Substitutions in an antibody Fv against Cytophagia thioredoxin

Target, thioredoxin from Cytophagia (possibly a single domain): MTPINTTPSTVLILFYQTVGIEQCAVFEQLKAQFSNQAKFIMVEVGHNPEVANSFEINTATLPTIVEINNGKETWRHMGAFETNDMIQHLAGFHGQDMMYA

Starting antibody Fv: VH: EVQLVQSGAEVKKPGASVKVSCKASGYSFLPYYSHWVRQAPGQGLEWMGRIFGYNGETNYAQKFQGRVTMTRDTSISTAYMELSRLRSDDTAVYYCARIGGAYWGQGTLVTVSS VL: QSVLTQPPSVSEAPRQRVTISCSGSSSNIGVKFVHWYQQLPGKAPKLLIYYDDLRAAGVSDRFSGSKSGTSASLAISGLQSEDEADYYCAAWDSSLNEKVFGGGTKLTVL

Here is the predicted structure of the unmutated complex.
């Protein structure tokens, strides 16, 4: 679902390989907390090789998170991630109250 | 802002090699491929290959296999393309591109003349 | 000879609509996303359309992409003189394991 044409949204895409419960759980936790601010999409690369190839995902850097704002890729993270680091990224760069909570 | 800044124009004799650099800024270097594309005068775009920032893995177009070497220096966010055994038909503008072709360098003219 | 086939040139009057075709095969356009680039004279290429039909940041909604089978099209409506450029389609080719470009189409706005 695309955002309303006057209010572009942020999309976060998690590219991952093999079920990693901890990393998927972290991403789901972020989704639950930030679903009003961003769309969260999970892509398992083995089942979705064309999507992964189109984003030029390399398996050496999985898990990879891609951030898209207004249709433009603005950030990419490679490797394992922790909840607090991702919360700070989502709040601090964009001026959210997460830094004060 | 993403910027790709390439090294300056070069004039080479047939049989020589040329090494073109592409320095990236404004985005992380490691999680992206750098692509190399050339354009001979009055001709279209021709893909030469790509290199992954993190581990240096490459894919080369078959036409250039054996003559092209792509490397990178992650400490200065720079990709390199070296083309050996130059011929007059290697005269072209050489471009680097990143992030699925969303960003392109300014191009580097390489002239091969006898 | 290009793996992807484009007409060498197209022309159309200002404010009209033009389409630029890109014909490929089942090893590229049929299974891979198509990207479109604009190249103004003397400039580096610029991404217009990615993933078949998505406009790159800052690209006017006068530009649109579409794909059917092994062919893709770039449409430009409301033609303006600044649209005069060379236009290239591109896709990954799974048989060659390479990115391939069309031969390019020169657009003239009369």
């Amino acid at each position: 679902m695309t955002p309303i044409n006057t209010t572009p949204s942020t999309v976060l895409i998690l590219f991952y390989q093999t079920v990693g419960i901890e990393q998927c759980a972290v991403f789901e936790q972020l989704k639950a907390q930030f679903s009003n601010q961003a769309k969260f999409i999970m892509v398992e690369v083995g089942h979705n090789p064309e999507v992964a190839n189109s984003f030029e995902i390399n398996t050496a850097t999985l898990p990879t998170i891609v951030e898209i704002n207004n249709g433009k890729e603005t950030w990419r993270h490679m490797g394992a991630f922790e909840t607090n680091d991702m919360i700070q990224h989502l709040a601090g760069f964009h001026g959210q109250d997460m830094m004060y909570a | 802002e993403v910027q790709l800044v390439q090294s300056g124009a070069e004039v080479k004799k047939p049989g020589a090699s040329v090494k073109v650099s592409c320095k990236a800024s404004g985005y992380s270097f490691l999680p992206y491929y750098s692509h190399w594309v050339r354009q001979a005068p009055g001709q279209g775009l021709e893909w030469m290959g790509r290199i992954f920032g993190y581990n240096g893995e490459t894919n080369y177009a078959q036409k250039f296999q054996g003559r092209v070497t792509m490397t990178r220096d992650t400490s200065i966010s720079t990709a390199y393309m070296e083309l050996s055994r130059l011929r007059s038909d290697d005269t072209a503008v050489y471009y680097c591109a990143r992030i699925g072709g969303a960003y392109w360098g300014q191009g580097t003219l390489v002239t091969v003349s006898s | 000879q290009s793996v992807l086939t484009q007409p060498p040139s197209v022309s159309e009057a200002p404010r009209q609509r033009v389409t630029i075709s890109c014909s490929g095969s089942s090893s590229n356009i049929g299974v891979k996303f198509v990207h479109w680039y604009q190249q103004l004279p003397g400039k580096a290429p610029k991404l217009l359309i990615y993933y078949d039909d998505l406009r790159a940041a800052g690209v006017s909604d006068r530009f649109s992409g579409s794909k059917s089978g092994t062919s893709a099209s770039l449409a430009i409506s409301g033609l303006q003189s600044e649209d005069e450029a060379d236009y290239y389609c591109a896709a990954w080719d799974s048989s060659l394991n390479e990115k391939v470009f069309g031969g390019g189409t020169k657009l003239t706005v009369l």

The site spans target residues E50 to M78. It includes a helix (E50, V51, N53, S54, F55), the following loop (E56, N58, A60, T61), and strands carrying K72, E73, R76 and M78 beside a turn at N70 and G71. Numbering is sequential along each chain shown and follows no antibody scheme. Every structure and binding outcome here is computed; nothing was measured. Each mutant is compared with the parent sequence, the best design up to that point.

1. Heavy-chain Y27→Q changes a CDR-H1 residue with no consistent target contact. Is this mutant predicted to be a stronger binder than the parent sequence, or a weaker one? Result: Neither; predicted binding is about equivalent, and the parent stays. The glutamine hydrogen-bonds to the backbone of target T74, while heavy-chain E1 gains a salt bridge to target K72 and heavy-chain Y103 a hydrogen bond to the target E73 backbone. These polar contacts may only repay the cost of displacing water.

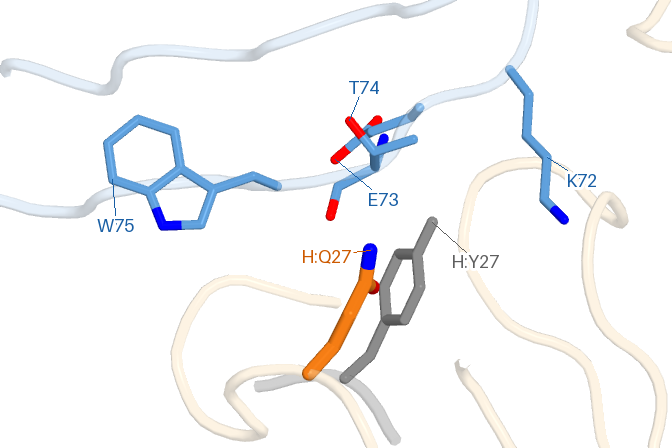
Heavy-chain Y27→Q is shown with the old side chain gray, the new one orange, and target K72, E73, T74 and W75 blue. Each close-up shows one of several predicted models, with close polar atoms joined by dashes; only those that persist from model to model count as bonds in the text.

2. Heavy-chain Y33→N and H35→N replace CDR-H1 rings that rest against target E56. The tyrosine also hydrogen-bonds to target N58, and the histidine to target E56. Do these substitutions bring about stronger predicted binding? Result: No, predicted binding weakens greatly. The mutant cannot be placed reliably on the target. Asparagines are probably too small to enclose the glutamate, though their separate effects are unknown.

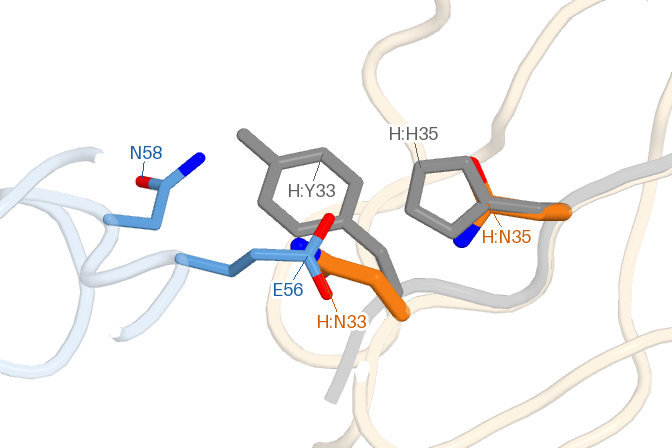
Heavy-chain Y33→N and H35→N are overlaid on the parent's pose beside target E56 and N58.

3. Heavy-chain Y33→D changes only the tyrosine that meets target E56 and N58. Is this mutant expected to be a poorer binder than the parent sequence? Result: Yes, a far poorer one in the prediction, with no dependable binding arrangement. The likely cause is the lost ring, compounded by a negative charge next to target E56.

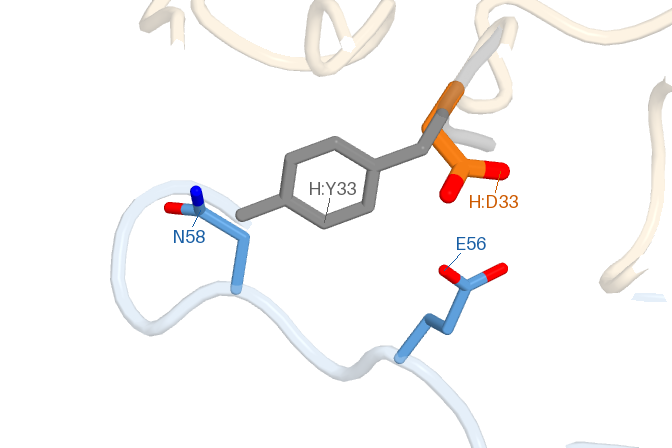
Heavy-chain Y33→D is overlaid on the parent's pose beside target E56 and N58.

4. Heavy-chain Y32→H is paired with light-chain K32→E. The CDR-H1 tyrosine lies against target E73 and R76 and hydrogen-bonds to the former; the CDR-L1 lysine forms a salt bridge with target E50. Could the pair weaken the interaction? Result: Unlikely; it is predicted to stay similar, and the parent is kept. The histidine retains contact only with target R76, while the glutamate still touches target E50 and hydrogen-bonds to target N53. Heavy-chain R50 also loses its salt bridge to target E56, which suggests that neither bridge is essential.

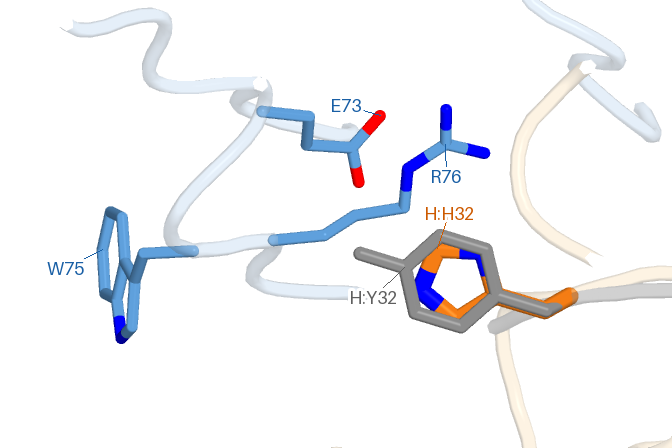
Heavy-chain Y32→H appears with target E73, W75 and R76.

5. Heavy-chain F52→H alters a CDR-H2 ring lying against target N58 and T61. Where does this mutant land relative to the parent sequence? Result: Far below it in predicted binding. No trustworthy complex emerges. This part of the target loop seems to need a larger, less polar ring than histidine offers.

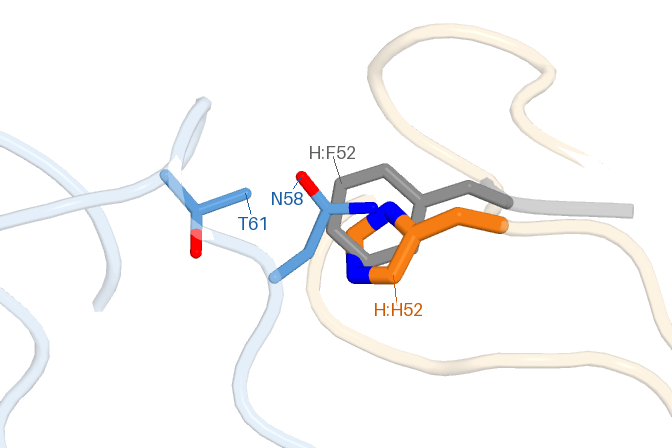
Heavy-chain F52→H appears with target N58 and T61.

6. Heavy-chain N55→W and Y103→Q change a CDR-H2 asparagine that grazes target N58 and A60, and a CDR-H3 tyrosine that leans on and hydrogen-bonds to target K72. Which better describes the modelled mutant, a stronger binder or a weaker one? Result: A much weaker one, by prediction. Its position on the target is uncertain. Crowding by tryptophan or loss of the tyrosine could be responsible.

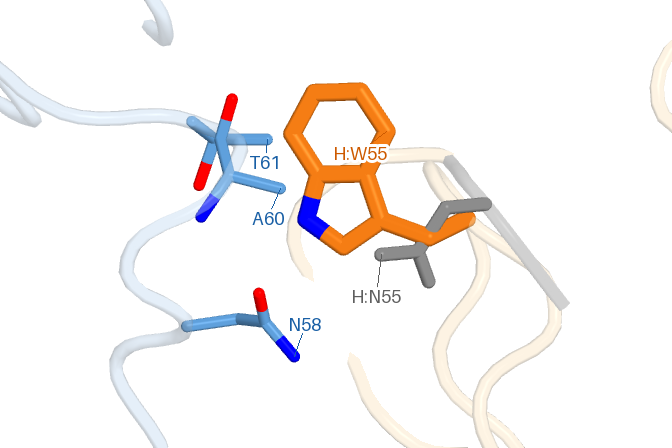
Heavy-chain N55→W is overlaid on the parent's pose near target N58, A60 and T61.

7. Heavy-chain P31→D and Y54→F both affect neighbours of target M78. The CDR-H1 proline also touches target R76 and makes a backbone hydrogen bond with it, while the CDR-H2 tyrosine covers target A60 and T61. Does stronger predicted binding follow? Result: No, computed binding weakens sharply, leaving no reliable placement. Aspartate may loosen the loop or sit poorly against methionine, but the missing tyrosine hydroxyl could also matter.

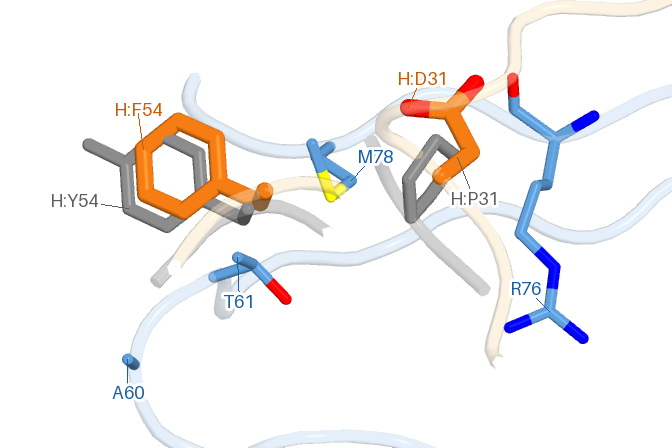
Heavy-chain Y54→F and P31→D appear with target A60, T61, R76 and M78.

8. Heavy-chain G100→T and G101→N add side chains to CDR-H3. The first glycine only brushes target E56, and the second has no regular contact. Is this mutant predicted to be a poorer binder? Result: No, it is a better predicted binder and becomes the parent sequence. The threonine settles against target F55 and E56, and the asparagine just reaches target E73. Together they probably fill unused space and stiffen a flexible loop.

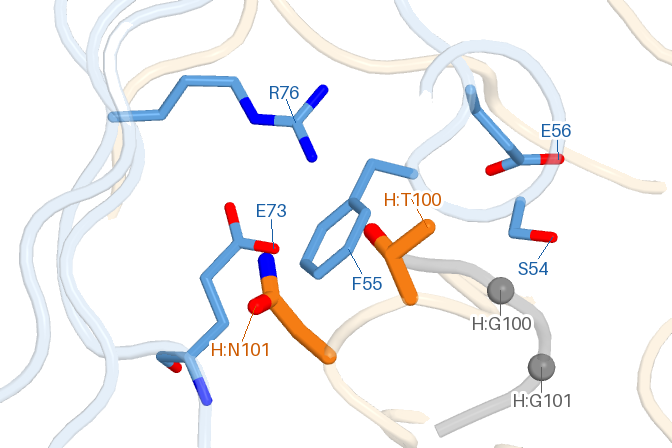
Heavy-chain G100→T and G101→N appear with target S54, F55, E56, E73 and R76.

9. Heavy-chain G53→P changes a CDR-H2 residue that makes no lasting target contact. Could it weaken the interaction? Result: Yes, it is predicted to weaken it, and the glycine stays. Proline gains no contact, and neighbouring heavy-chain Y54 loses its packing against target A60. The restricted backbone of proline probably reshapes the loop.

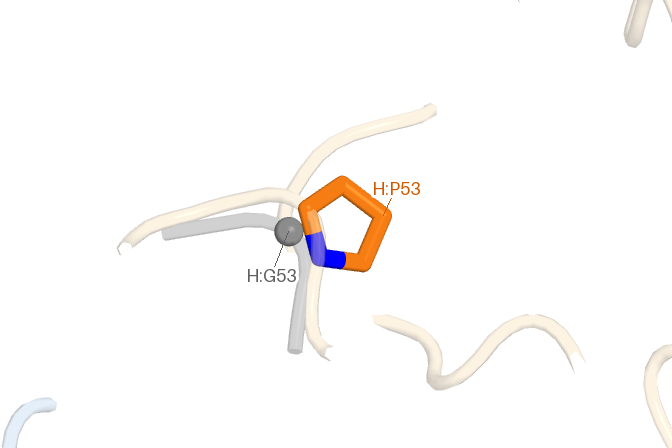
Heavy-chain G53→P is shown with no target residue near enough to draw.

10. Heavy-chain I99→L accompanies light-chain K32→F, Y50→N and L54→I. The lysine forms a salt bridge with target E50, and the framework tyrosine hydrogen-bonds to the backbone of target G71. In this parent, neither the CDR-H3 isoleucine nor the CDR-L2 leucine consistently meets the target. Where does the mutant land? Result: Above the parent sequence in predicted binding, so all four substitutions carry forward. Light-chain F32 lies against target E50 and N53, light-chain N50 preserves the backbone bond, light-chain I54 reaches target G71, and heavy-chain L99 grazes target E56. Light-chain V31 and W92 gain contact with target E50 and N53, respectively. Light-chain F33 gains a backbone hydrogen bond with target S54 as light-chain Y51 loses one. Broader coverage of the helix may explain the gain, but no single substitution can be credited.

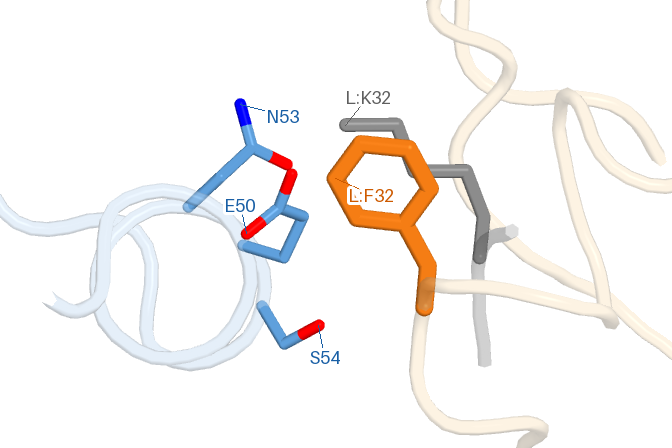
Light-chain K32→F appears with target E50, N53 and S54.

11. Heavy-chain Y27→H replaces the CDR-H1 tyrosine that still lacks a regular target contact. Which better describes this mutant in the prediction, stronger or weaker? Result: A stronger predicted binder, and the new parent sequence. Histidine makes no consistent contact either, so the contacts do not explain the gain.

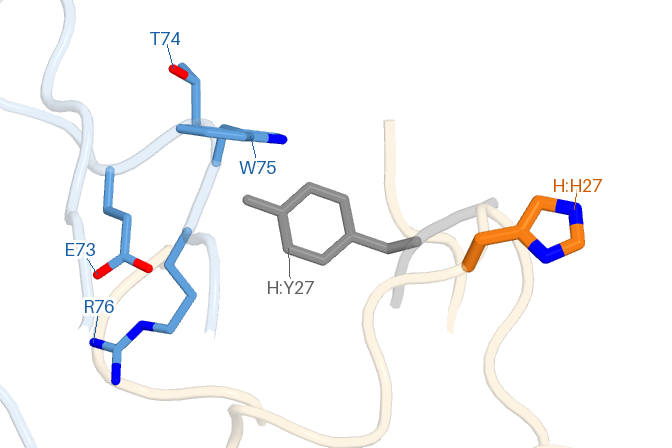
Heavy-chain Y27→H appears with target E73, T74, W75 and R76.

12. Light-chain Y51→E replaces a CDR-L2 ring seated on target S54 and F55. Does it bring about stronger predicted binding than that of the parent sequence? Result: No, predicted binding falls steeply. The antibody is modelled in a different pose, with the glutamate touching and hydrogen-bonding to target T83. A charged group is probably a poor replacement for a ring beside target F55.

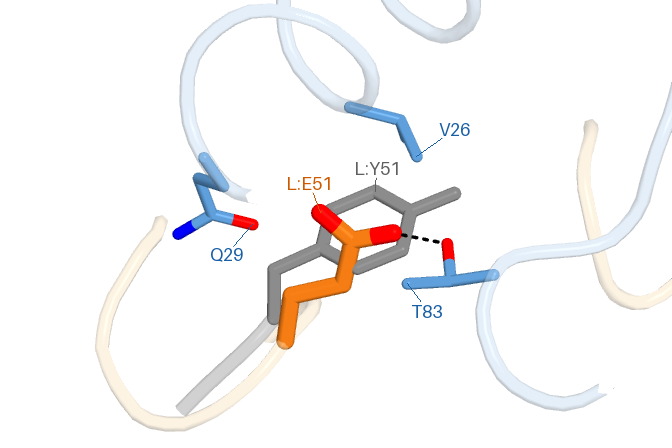
Light-chain Y51→E appears near target V26, Q29 and T83, with the parent overlaid on the new pose.

13. Heavy-chain L30→P, Y33→W and T100→P join light-chain Y51→F. In that order, the old residues touch target M78; target E56 and N58; target F55 and E56; and target S54 and F55. Is this mutant expected to be a poorer binder? Result: Yes, it is predicted to be poorer. Heavy-chain P30 still meets target M78, and the tryptophan covers target E56 and N58, hydrogen-bonding now to the glutamate's backbone. However, heavy-chain P100 loses target F55, and light-chain F51, V31 and F33 lose target S54, E50 and V51, respectively. Reduced contact with the helix plausibly outweighs the packing that heavy-chain Y103 regains on target K72.

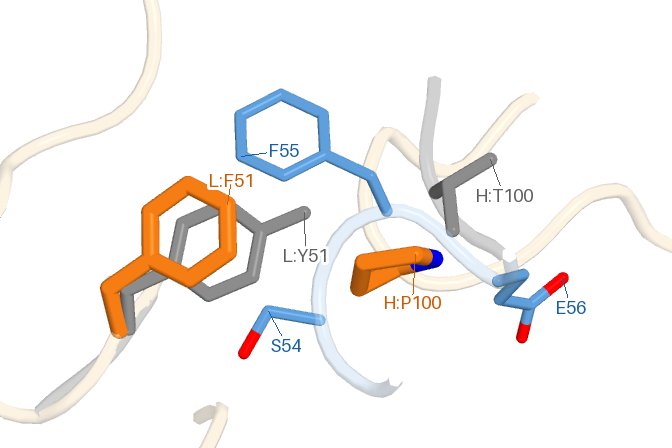
Heavy-chain T100→P and light-chain Y51→F appear near target S54, F55 and E56, with the parent overlaid on the new pose.

14. Light-chain I54→V, R55→I and A56→L in CDR-L2 come with light-chain W92→M in CDR-L3. The old isoleucine rests on target G71, the arginine and alanine skim target N70 and G71, and the tryptophan lies against target N53. Could these substitutions weaken the interaction? Result: Unlikely; predicted binding stays similar, and the parent is retained. Valine keeps the contact with target G71, leucine meets target G71 and K72, and heavy-chain Y103 also reaches that lysine. Methionine only brushes target N53, so small gains and losses may cancel.

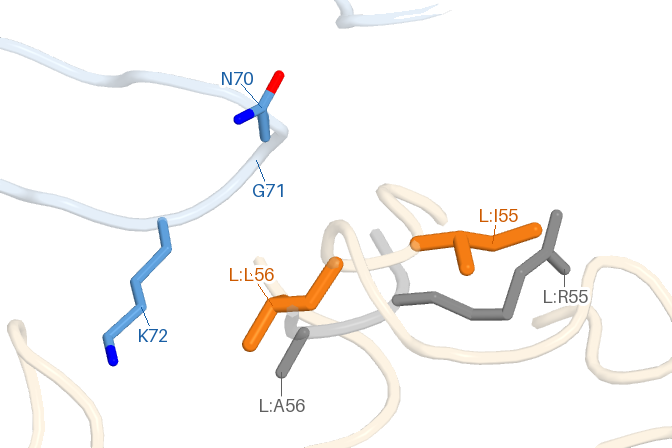
Light-chain A56→L and R55→I appear with target N70, G71 and K72.

15. Heavy-chain Y32→T, Y54→W and N101→K accompany light-chain I54→V. The first tyrosine hydrogen-bonds to target E73 and the R76 backbone, and the second covers target A60, T61 and M78. The asparagine now rests on target E73, and the isoleucine on target G71. Where does this mutant land? Result: Far below the parent sequence in predicted binding, without a credible docked structure. The valine was tolerated in mutant 14, so suspicion falls on the heavy-chain substitutions, perhaps the lost ring beside target R76 or the bulk of tryptophan.

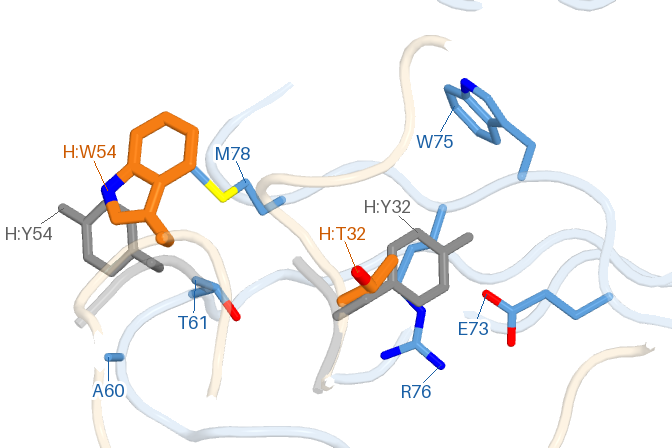
Heavy-chain Y54→W and Y32→T are overlaid on the parent's pose near target A60, T61, E73, R76 and M78.

16. Heavy-chain P31→Q, Y32→M and N101→Y alter residues that together cover target E73, R76 and M78. With them, light-chain N50→H replaces a hydrogen-bond partner of the target G71 backbone. Is the predicted binder stronger or weaker than its parent? Result: Much weaker, as computed. Its binding geometry is unresolved. Disruption of CDR-H1 along the target strand is plausible, although any of the substitutions could contribute.

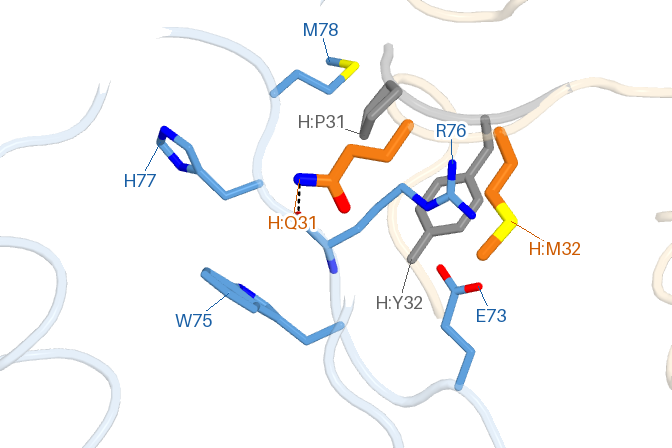
Heavy-chain P31→Q and Y32→M appear with target E73, W75, R76, H77 and M78.

17. Heavy-chain Y32→F removes the hydroxyl from a residue that engages target E73 and R76, while light-chain Y51→R replaces the ring on target S54 and F55. Does the pair bring about stronger predicted binding? Result: No, predicted binding weakens greatly, and no convincing complex forms. Since histidine was tolerated at heavy-chain 32 and a charge alone was damaging at light-chain 51, arginine is the likelier cause, though it is not tested separately.

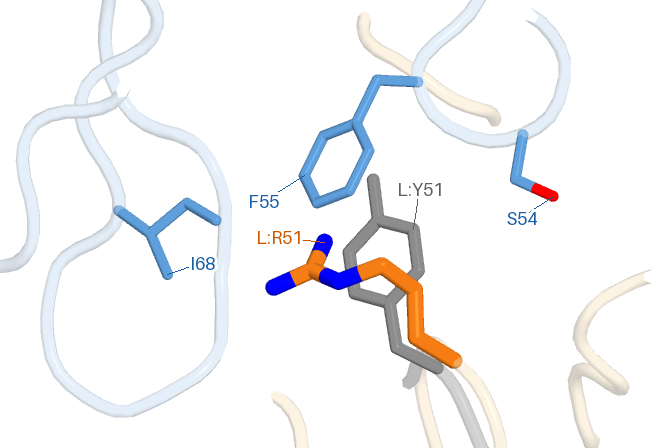
Light-chain Y51→R is overlaid on the parent's pose near target S54, F55 and I68.

The best design overall is mutant 11, which is predicted to bind far better than the starting Fv. It carries heavy-chain Y27→H, I99→L, G100→T and G101→N, with light-chain K32→F, Y50→N and L54→I.

Final sequence: VH: EVQLVQSGAEVKKPGASVKVSCKASGHSFLPYYSHWVRQAPGQGLEWMGRIFGYNGETNYAQKFQGRVTMTRDTSISTAYMELSRLRSDDTAVYYCARLTNAYWGQGTLVTVSS VL: QSVLTQPPSVSEAPRQRVTISCSGSSSNIGVFFVHWYQQLPGKAPKLLINYDDIRAAGVSDRFSGSKSGTSASLAISGLQSEDEADYYCAAWDSSLNEKVFGGGTKLTVL

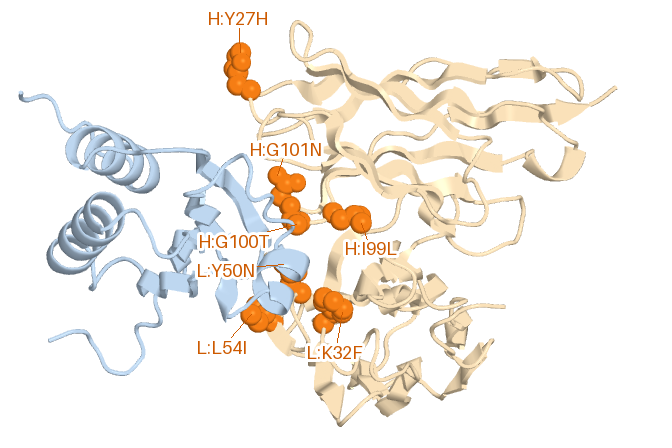
The final complex shows the target in pale blue, the antibody in pale orange, and side chains that differ from the start as orange spheres.

Against the target loop from E56 to T61, the predictions favor aromatic side chains: heavy-chain Y33, H35, F52 and Y54, with a flexible glycine at heavy-chain 53. Single substitutions support heavy-chain Y33, F52 and G53 most directly. Along the target strand at R76 and M78, they favor keeping the nonpolar heavy-chain L30 and P31 and a ring at heavy-chain 32, although that evidence comes from combined substitutions. They also prefer modest polar side chains, threonine and asparagine, to paired glycines at heavy-chain 100 and 101, and histidine at heavy-chain 27 for reasons the contacts do not reveal.

On the target helix, the predictions favor broad packing by light-chain V31, F32, F33, Y51 and W92, with light-chain N50 and I54 supplying a hydrogen bond and a nonpolar contact at target G71. Salt bridges to target E50 and E56 appear dispensable, and extra polar contacts alone need not help. The predictions argue against a charge at light-chain 51, small polar or acidic residues at heavy-chain 33, histidine at heavy-chain 52, and proline at heavy-chain 53.